User: How can a nanobody grip a site where greasy leucines lie beside an acidic side chain and exposed backbone? The target is the head-tail adaptor protein from Brevundimonas, possibly just one domain of it.

Target sequence: MTMADREARMLDAIYRVYGLQALWTPAAAGPVTTPVVRYQTQDDVAGLGQSEILMRSEVLFWRASDEQRPTDPGQGDLVEVTRPSGALFSYRVLSDPRLEPEGLEWRCVVQLLTV

Starting nanobody: QVQLVESGGGPVEAGGSLRLSCAASGRTSDIYLMAWFRQAPGKEREFLSVLSWATGFASIADSVKGRFTMSRDPAKITVYLQMNGLKPEDTAVYYCAAATESGLEGNVDEEDYYDWGQGTQVTVSS

The predicted pose of the binder on its target:
């Protein structure tokens, strides 16, 4: 078993627990896809003079191996995500997605669409 | 205001299937979400499913996942609840609901929906 195989198995387990069914609708022309995503908030601390500011980002991840991954995802895309409660939430992609250093997951920053 | 009319309920044997319909009229261009709920005698109204009107993407409550599916026909301005493998515990009045604003906080609680149908009775015999 290679190191890559071990990491993929670890991600299988993570997505089994935290994976959320989604619908990804590109802002530009392109196919609608149905990836499985995981959602996180990430808190960062930034220095501003002698004070610290807590910055919170909403982030979606999806597997590079997902057959339903978005084809050419980018800023402005709509991502509708189911939650374990059955709720359906809509997000706008705020930045172009980036491949994580291990090459196994993509990530992007999103914003929850509200009134 | 959106008017909602459910249909397709009735008696069915355990293990059977029904498809409920909910036709919308009125200010239907304002519809953001459509949902199905049910209420058994003496119980609180239970969330079953929600659908994004713009895309047709739906989420199903875990309690009925695998047996119930939700879909829409945009030409008829109608949503459906396909119910398979029905059990006596599924006996209830089934309600269709609509939310007409984007960005609702949550969408699994009855308080998130302002327009409701009168309901259709489903009775599952053993």
């Amino acid at each position: 078993m290679t190191m890559a195989d071990r990491e993929a198995r670890m991600l299988d387990a993570i997505y089994r627990v935290y994976g959320l069914q989604a619908l990804w609708t590109p802002a530009a022309a392109g196919p609608v896809t149905t990836p499985v995503v995981r959602y996180q908030t990430q808190d960062d601390v930034a220095g501003l003079g002698q004070s610290e500011i807590l910055m919170r980002s909403e982030v979606l991840f999806w597997r590079a191996s997902d057959e339903q991954r978005p084809t050419d995802p980018g800023q402005g895309d709509l991502v509708e995500v189911t939650r374990p409660s059955g709720a359906l939430f809509s997000y706008r992609v705020l930045s172009d997605p980036r491949l994580e250093p291990e090459g196994l997951e993509w990530r992007c920053v999103v914003q929850l669409l509200t009134v | 205001q959106v008017q909602l009319v459910e249909s397709g309920g009735g008696p069915v044997e355990a293990g059977g299937s029904l498809r409920l319909s909910c036709a919308a009229s009125g200010r239907t261009s304002d519809i953001y979400l459509m949902a199905w709920f049910r209420q058994a005698p003496g119980k609180e109204r239970e969330f079953l499913s929600v659908l994004s009107w713009a895309t047709g993407f739906a989420s199903i409550a875990d309690s009925v996942k695998g047996r119930f599916t939700m879909s829409r026909d945009p030409a008829k301005i109608t949503v459906y609840l396909q119910m398979n493998g029905l059990k006596p515990e599924d006996t209830a009045v089934y309600y269709c609901a609509a939310a007409t604003e984007s960005g609702l906080e949550g969408n699994v609680d009855e308080e998130d929906y302002y327009d409701w149908g009168q309901g259709t009775q489903v009775t599952v015999s053993s």

Expert: It has to cover nonpolar surface while giving partners to the polar groups it buries. Structures and outcomes here are all computed, not measured, with each effect resting on a model's assessment of the interface. Numbering is sequential along each chain, not by an antibody scheme.

The starting nanobody is our first baseline. Its CDR2 lies across the target's strands around Leu23, Glu80, Thr82 and Leu88, while CDR3 reaches target Ala87 and Val115.

User: What does S52V/F57L do in CDR2?

Expert: It is predicted to be very damaging. Binder Ser52 hydrogen-bonds to target Glu80, and binder Phe57 rests against target Ala22, Leu23, Glu80 and Thr82. The pair removes a hydroxyl and an aromatic ring, and no reliable pose emerges. Either loss could be responsible.

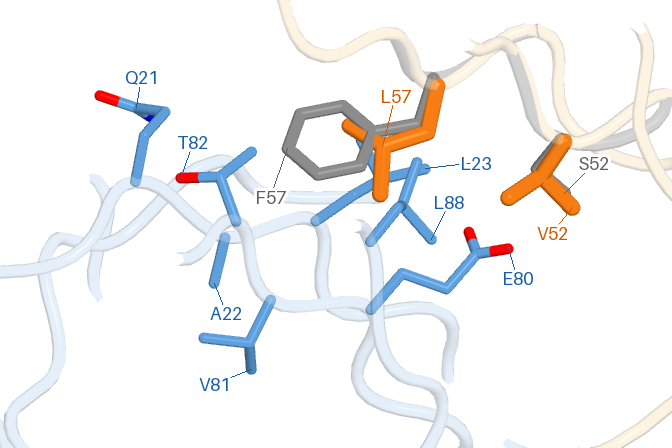
S52V/F57L overlaid on the baseline pose near target Leu23, Glu80 and Thr82, with old side chains gray, new ones orange and target residues blue. The close-ups each come from a single predicted structure, whose polar contacts are dashed; some don't hold up in repeat predictions, and the text doesn't count them.

User: And F57Y alone?

Expert: That is a far poorer predicted binder, with no dependable placement. Tyrosine keeps the ring but adds a hydroxyl, which may be crowded or lack a partner against these strands.

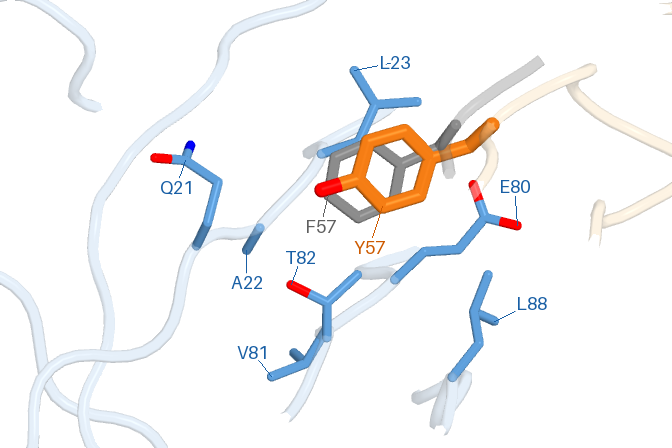
F57Y beside target Ala22, Leu23, Glu80 and Thr82.

User: What about T55A/G106S?

Expert: It is predicted to bind much worse, and its pose is uncertain. Binder Thr55 contacts target Leu23 and hydrogen-bonds to Glu80, a bond alanine's side chain cannot make. Gly106 in CDR3, which only grazes target Phe89, also gains a side chain, so the cause is unresolved.

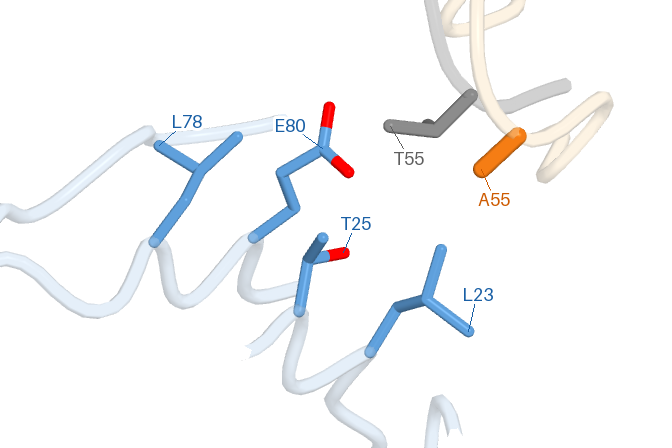
T55A near target Leu23, Thr25, Leu78 and Glu80.

User: How does Y32L/N107I fare?

Expert: The pair is predicted to be severely damaging. Leucine gives up the hydrogen bond from Tyr32 in CDR1 to target Ser90, while isoleucine replaces the CDR3 residue Asn107, which just brushes target Leu88. These greasier side chains yield no trustworthy complex to inspect.

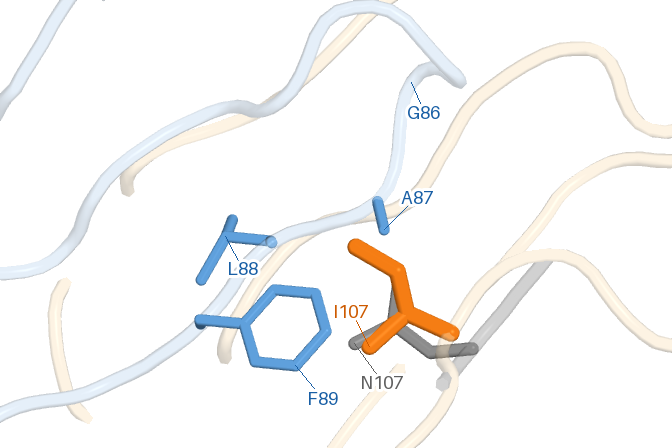
N107I overlaid on the baseline pose near target Ala87, Leu88 and Phe89.

User: Suppose the ring moves along CDR2, with S52Y/F57N?

Expert: Predicted binding is far worse, with no settled pose. Tyrosine may be too large to reproduce binder Ser52's bond to target Glu80, and asparagine offers much less nonpolar surface than Phe57.

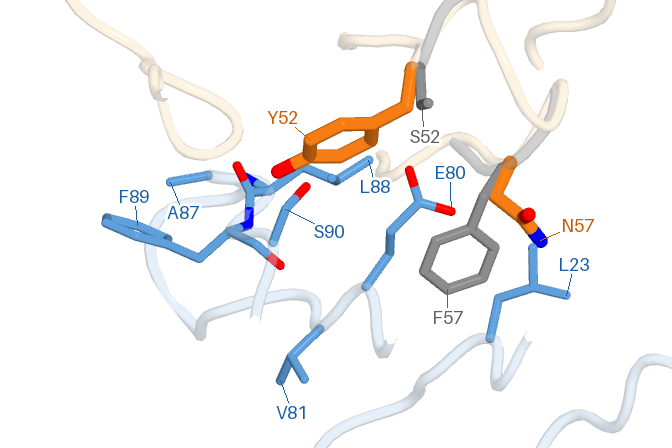
S52Y/F57N overlaid on the baseline pose near target Leu23, Glu80 and Leu88.

User: What happens with S59N?

Expert: It is predicted to be advantageous, and becomes the baseline. Ser59 in CDR2 lies against target Thr82 and Gly86, hydrogen-bonding to the Gly86 backbone. Asn59 keeps those contacts and adds bonds to the backbone of target Arg83 and Ala87. An amide both donates and accepts hydrogen bonds, which plausibly suits this exposed loop.

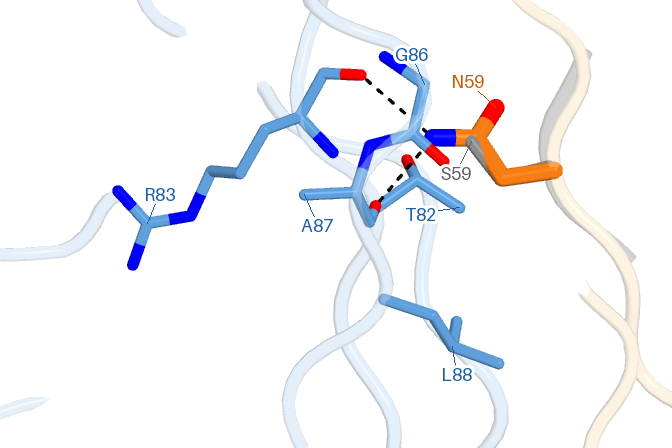
S59N beside target Thr82, Arg83, Gly86 and Ala87.

User: From there, what does F57V do?

Expert: It makes a much poorer predicted binder, without a credible pose. Binder Phe57 now spans target Gln21, Ala22, Leu23, Glu80, Thr82 and Leu88. Valine is hydrophobic too, but probably too short to cover that patch.

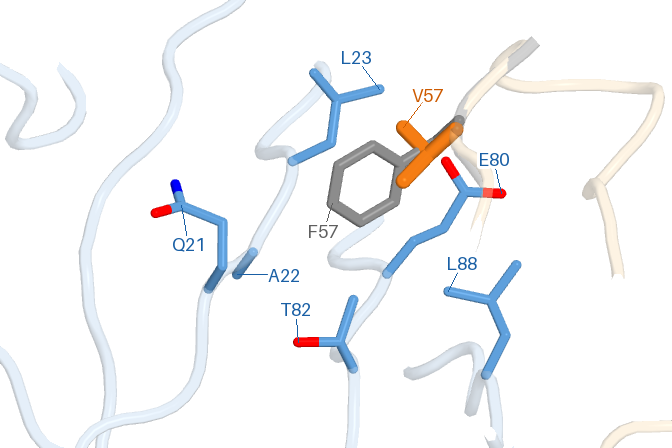
F57V overlaid on the baseline pose near target Gln21, Leu23, Thr82 and Leu88.

User: And the charged pair S52E/F57R?

Expert: It is predicted to be highly damaging, leaving the docking unresolved. Glutamate may repel target Glu80, the partner of binder Ser52, while arginine puts a flexible, charged group in place of Phe57's ring.

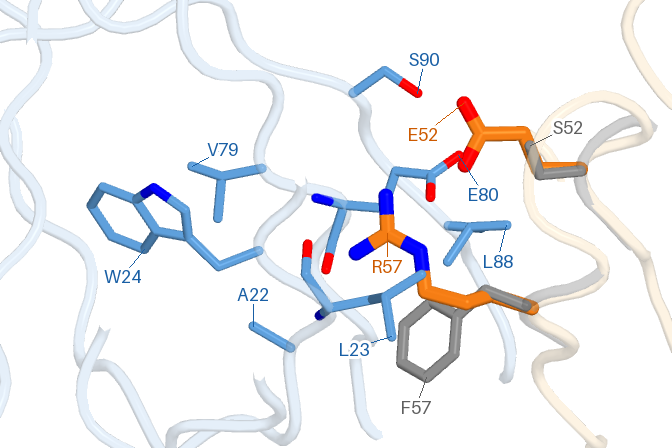
S52E/F57R overlaid on the baseline pose near target Leu23, Glu80 and Leu88.

User: What about a positive charge facing target Glu80, with S52R?

Expert: This variant is predicted to bind far worse and has no convincing pose. Opposite charges help only if the geometry fits. Serine hydrogen-bonds at short range, and arginine likely needs more room than this spot offers.

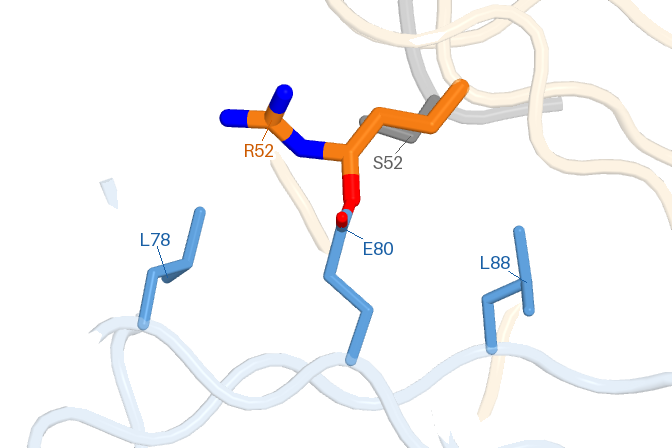
S52R near target Leu78, Glu80 and Leu88.

User: How does the step Y32R/S102N turn out?

Expert: It gives a better predicted binder, and both edits join S59N in the baseline. Binder residue 32 trades its bond to target Ser90 for contact with the terminal Val115 and a hydrogen bond to its backbone. In CDR3, Ser102 by now only skims the target's tail, whereas Asn102 settles against Thr114. Binder Leu104 also gains contact with Thr114, while binder Glu101 loses its contact with Val115. A closer hold on the tail may explain the gain, but neither edit can be credited alone.

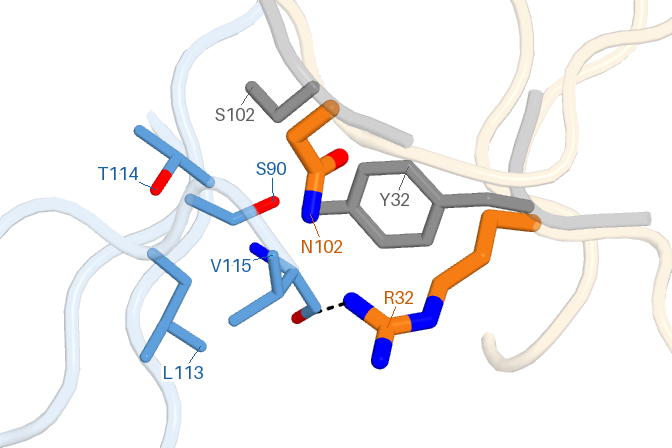
Y32R/S102N near target Ser90, Leu113, Thr114 and Val115.

User: What does G106Q do?

Expert: It is predicted to bind worse. In this baseline, binder Gly106 forms a backbone-to-backbone hydrogen bond with target Leu88. Gln106 makes no lasting contact, and binder Asn102 and Leu104 come away from target Thr114. Glycine may allow a close approach or loop shape that a side chain disrupts.

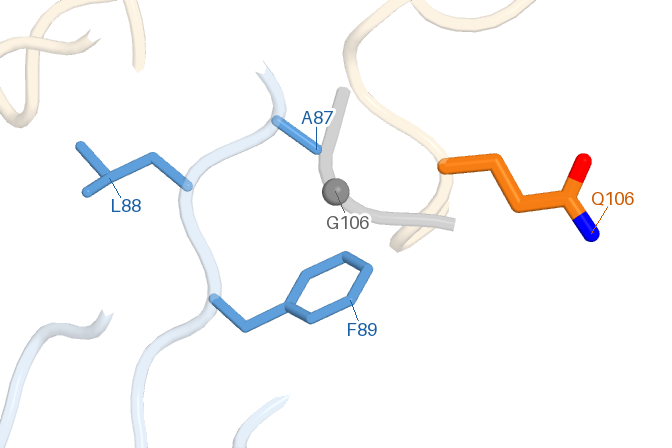
G106Q beside target Ala87, Leu88 and Phe89.

User: And F57V/G106V?

Expert: That is predicted to be very damaging, and the nanobody docks differently. Its Val57 leaves the patch that Phe57 covers and merely brushes target Met55. Its Val106 loses the bond to target Leu88 and finds no stable replacement.

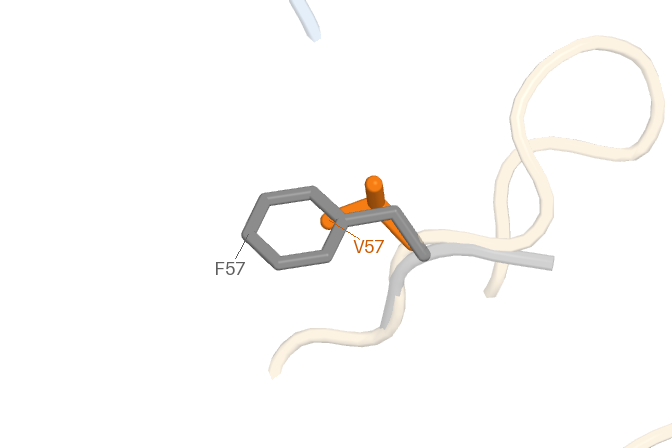
F57V with the baseline binder overlaid on the new pose, where no target residue is near enough to draw.

User: What comes of R32F/F57Y?

Expert: A far poorer predicted binder. Its Phe32 leans on target Leu113 instead of bonding to Val115, and its Asn102 and Leu104 lose target Thr114. Tyr57 keeps most of the ring's contacts, apart from target Gln21. The loosened tail may matter, though F57Y is also damaging alone in the starting design.

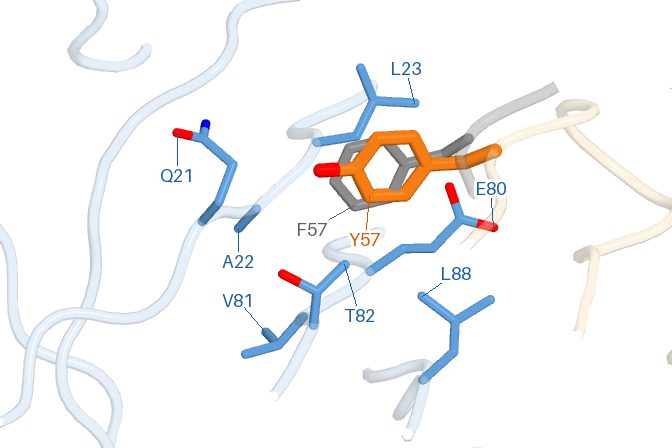
F57Y near target Gln21, Leu23, Glu80 and Leu88.

User: What about S52G/E101L?

Expert: Predicted binding is much worse, and no clear pose forms. Glycine removes the hydroxyl that bonds to target Glu80, and leucine removes a CDR3 charge at the fringe of target Thr114. The lost bond is a plausible cause, but this step does not isolate it.

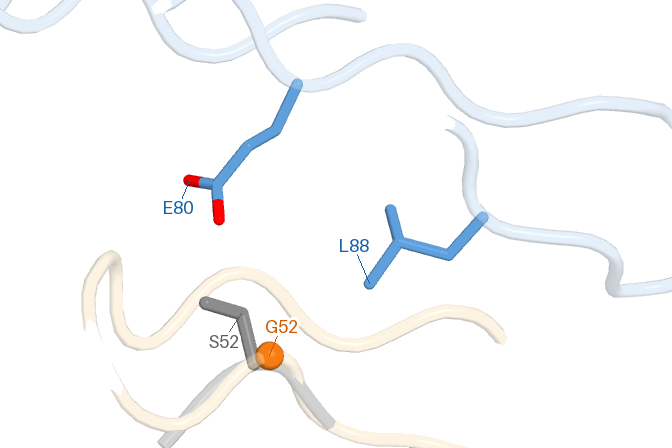
S52G overlaid on the baseline pose near target Glu80 and Leu88.

User: How about R32K/E101P?

Expert: Together they are predicted to be strongly damaging, with no reliable placement. Lysine keeps the charge but may not reproduce binder Arg32's bond to target Val115. Proline replaces binder Glu101's light touch on target Thr114 with a backbone constraint that could reshape CDR3.

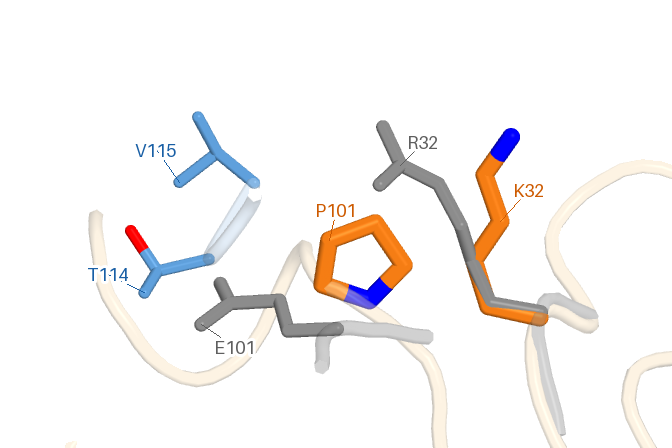
R32K/E101P overlaid on the baseline pose near target Thr114 and Val115.

User: And L51V/N59Q in CDR2?

Expert: This design is predicted to bind far worse, its pose left in doubt. Glutamine's extra carbon may push the amide out of register with the backbone of target Arg83, Gly86 and Ala87. Binder Leu51 hardly contacts target Leu88, but shortening it could alter the loop's support.

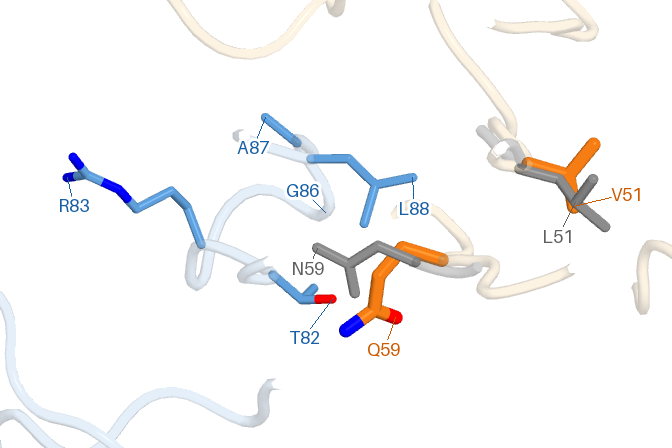
L51V/N59Q near target Arg83, Gly86, Ala87 and Leu88.

User: What does the step V50W/G106Y give?

Expert: A much poorer predicted binder, lacking a dependable pose. Binder Val50 sits against target Leu88, and binder Gly106 bonds to that residue's backbone. Large rings probably crowd this close fit.

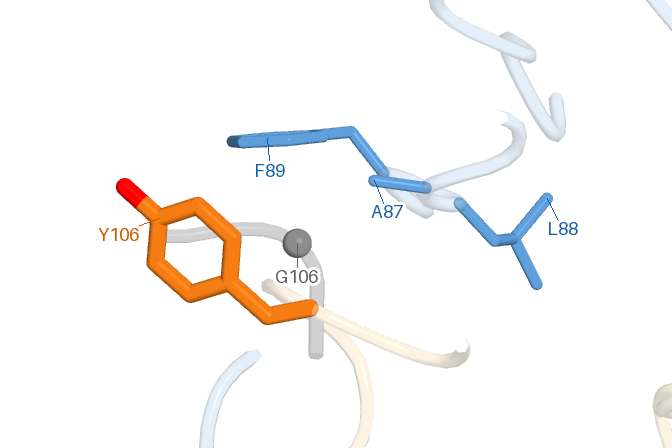
G106Y beside target Ala87, Leu88 and Phe89.

User: And E101D?

Expert: It is predicted to be tolerated, with essentially no change, so the baseline keeps Glu101. Aspartate preserves the charge and stays peripheral, grazing target Val115 as well as Thr114. Binder Asn102 gains a hydrogen bond to the backbone of target Leu113, without evident benefit.

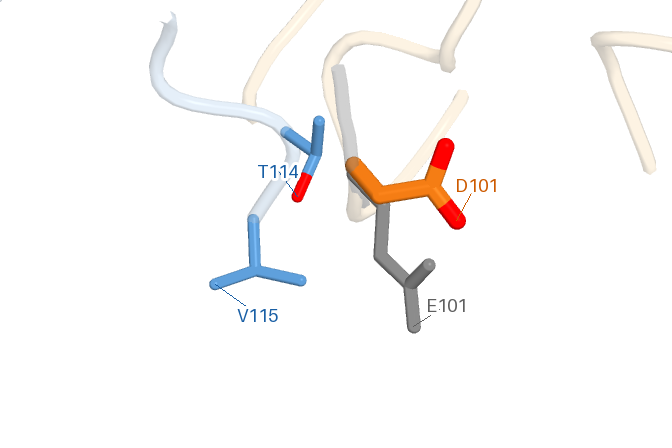
E101D near target Thr114 and Val115.

User: Which design comes out best overall?

Expert: The one carrying Y32R/S59N/S102N, which is predicted to bind far better than the start and has a confidently modelled interface.

Final nanobody: QVQLVESGGGPVEAGGSLRLSCAASGRTSDIRLMAWFRQAPGKEREFLSVLSWATGFANIADSVKGRFTMSRDPAKITVYLQMNGLKPEDTAVYYCAAATENGLEGNVDEEDYYDWGQGTQVTVSS

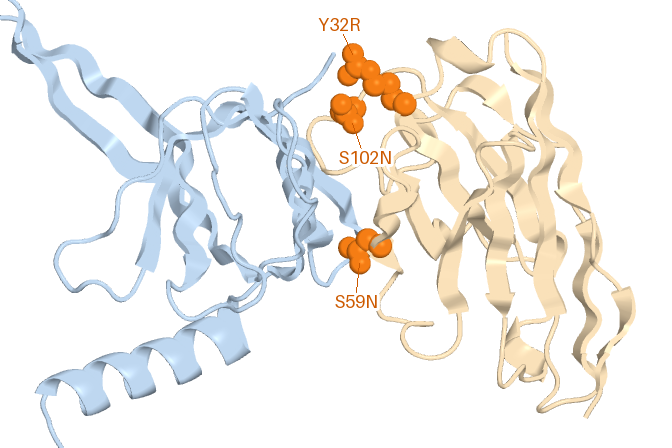
The final complex, with the target pale blue, the binder pale orange and side chains that differ from the start as orange spheres.

User: So what does this target want from a binder?

Expert: The predictions favor a CDR2 closely fitted to the target's strands: phenylalanine at binder position 57 over target Leu23, Thr82 and Leu88, small hydroxyl side chains at 52 and 55 for target Glu80, and asparagine at 59 for the loop backbone around target Gly86. They also favor glycine at binder position 106, bonding to target Leu88, and the combination of binder Arg32 and Asn102 at the target's tail. Binder Phe47, Val50, Leu104 and Val108 add nonpolar contact. The case for Val50 and Thr55 is less direct, since each changes only alongside another edit.

The predictions argue against shrinking or hydroxylating the ring at binder position 57, adding bulk at 52 or 106, and assuming that an opposite charge or an extra hydrogen bond must help.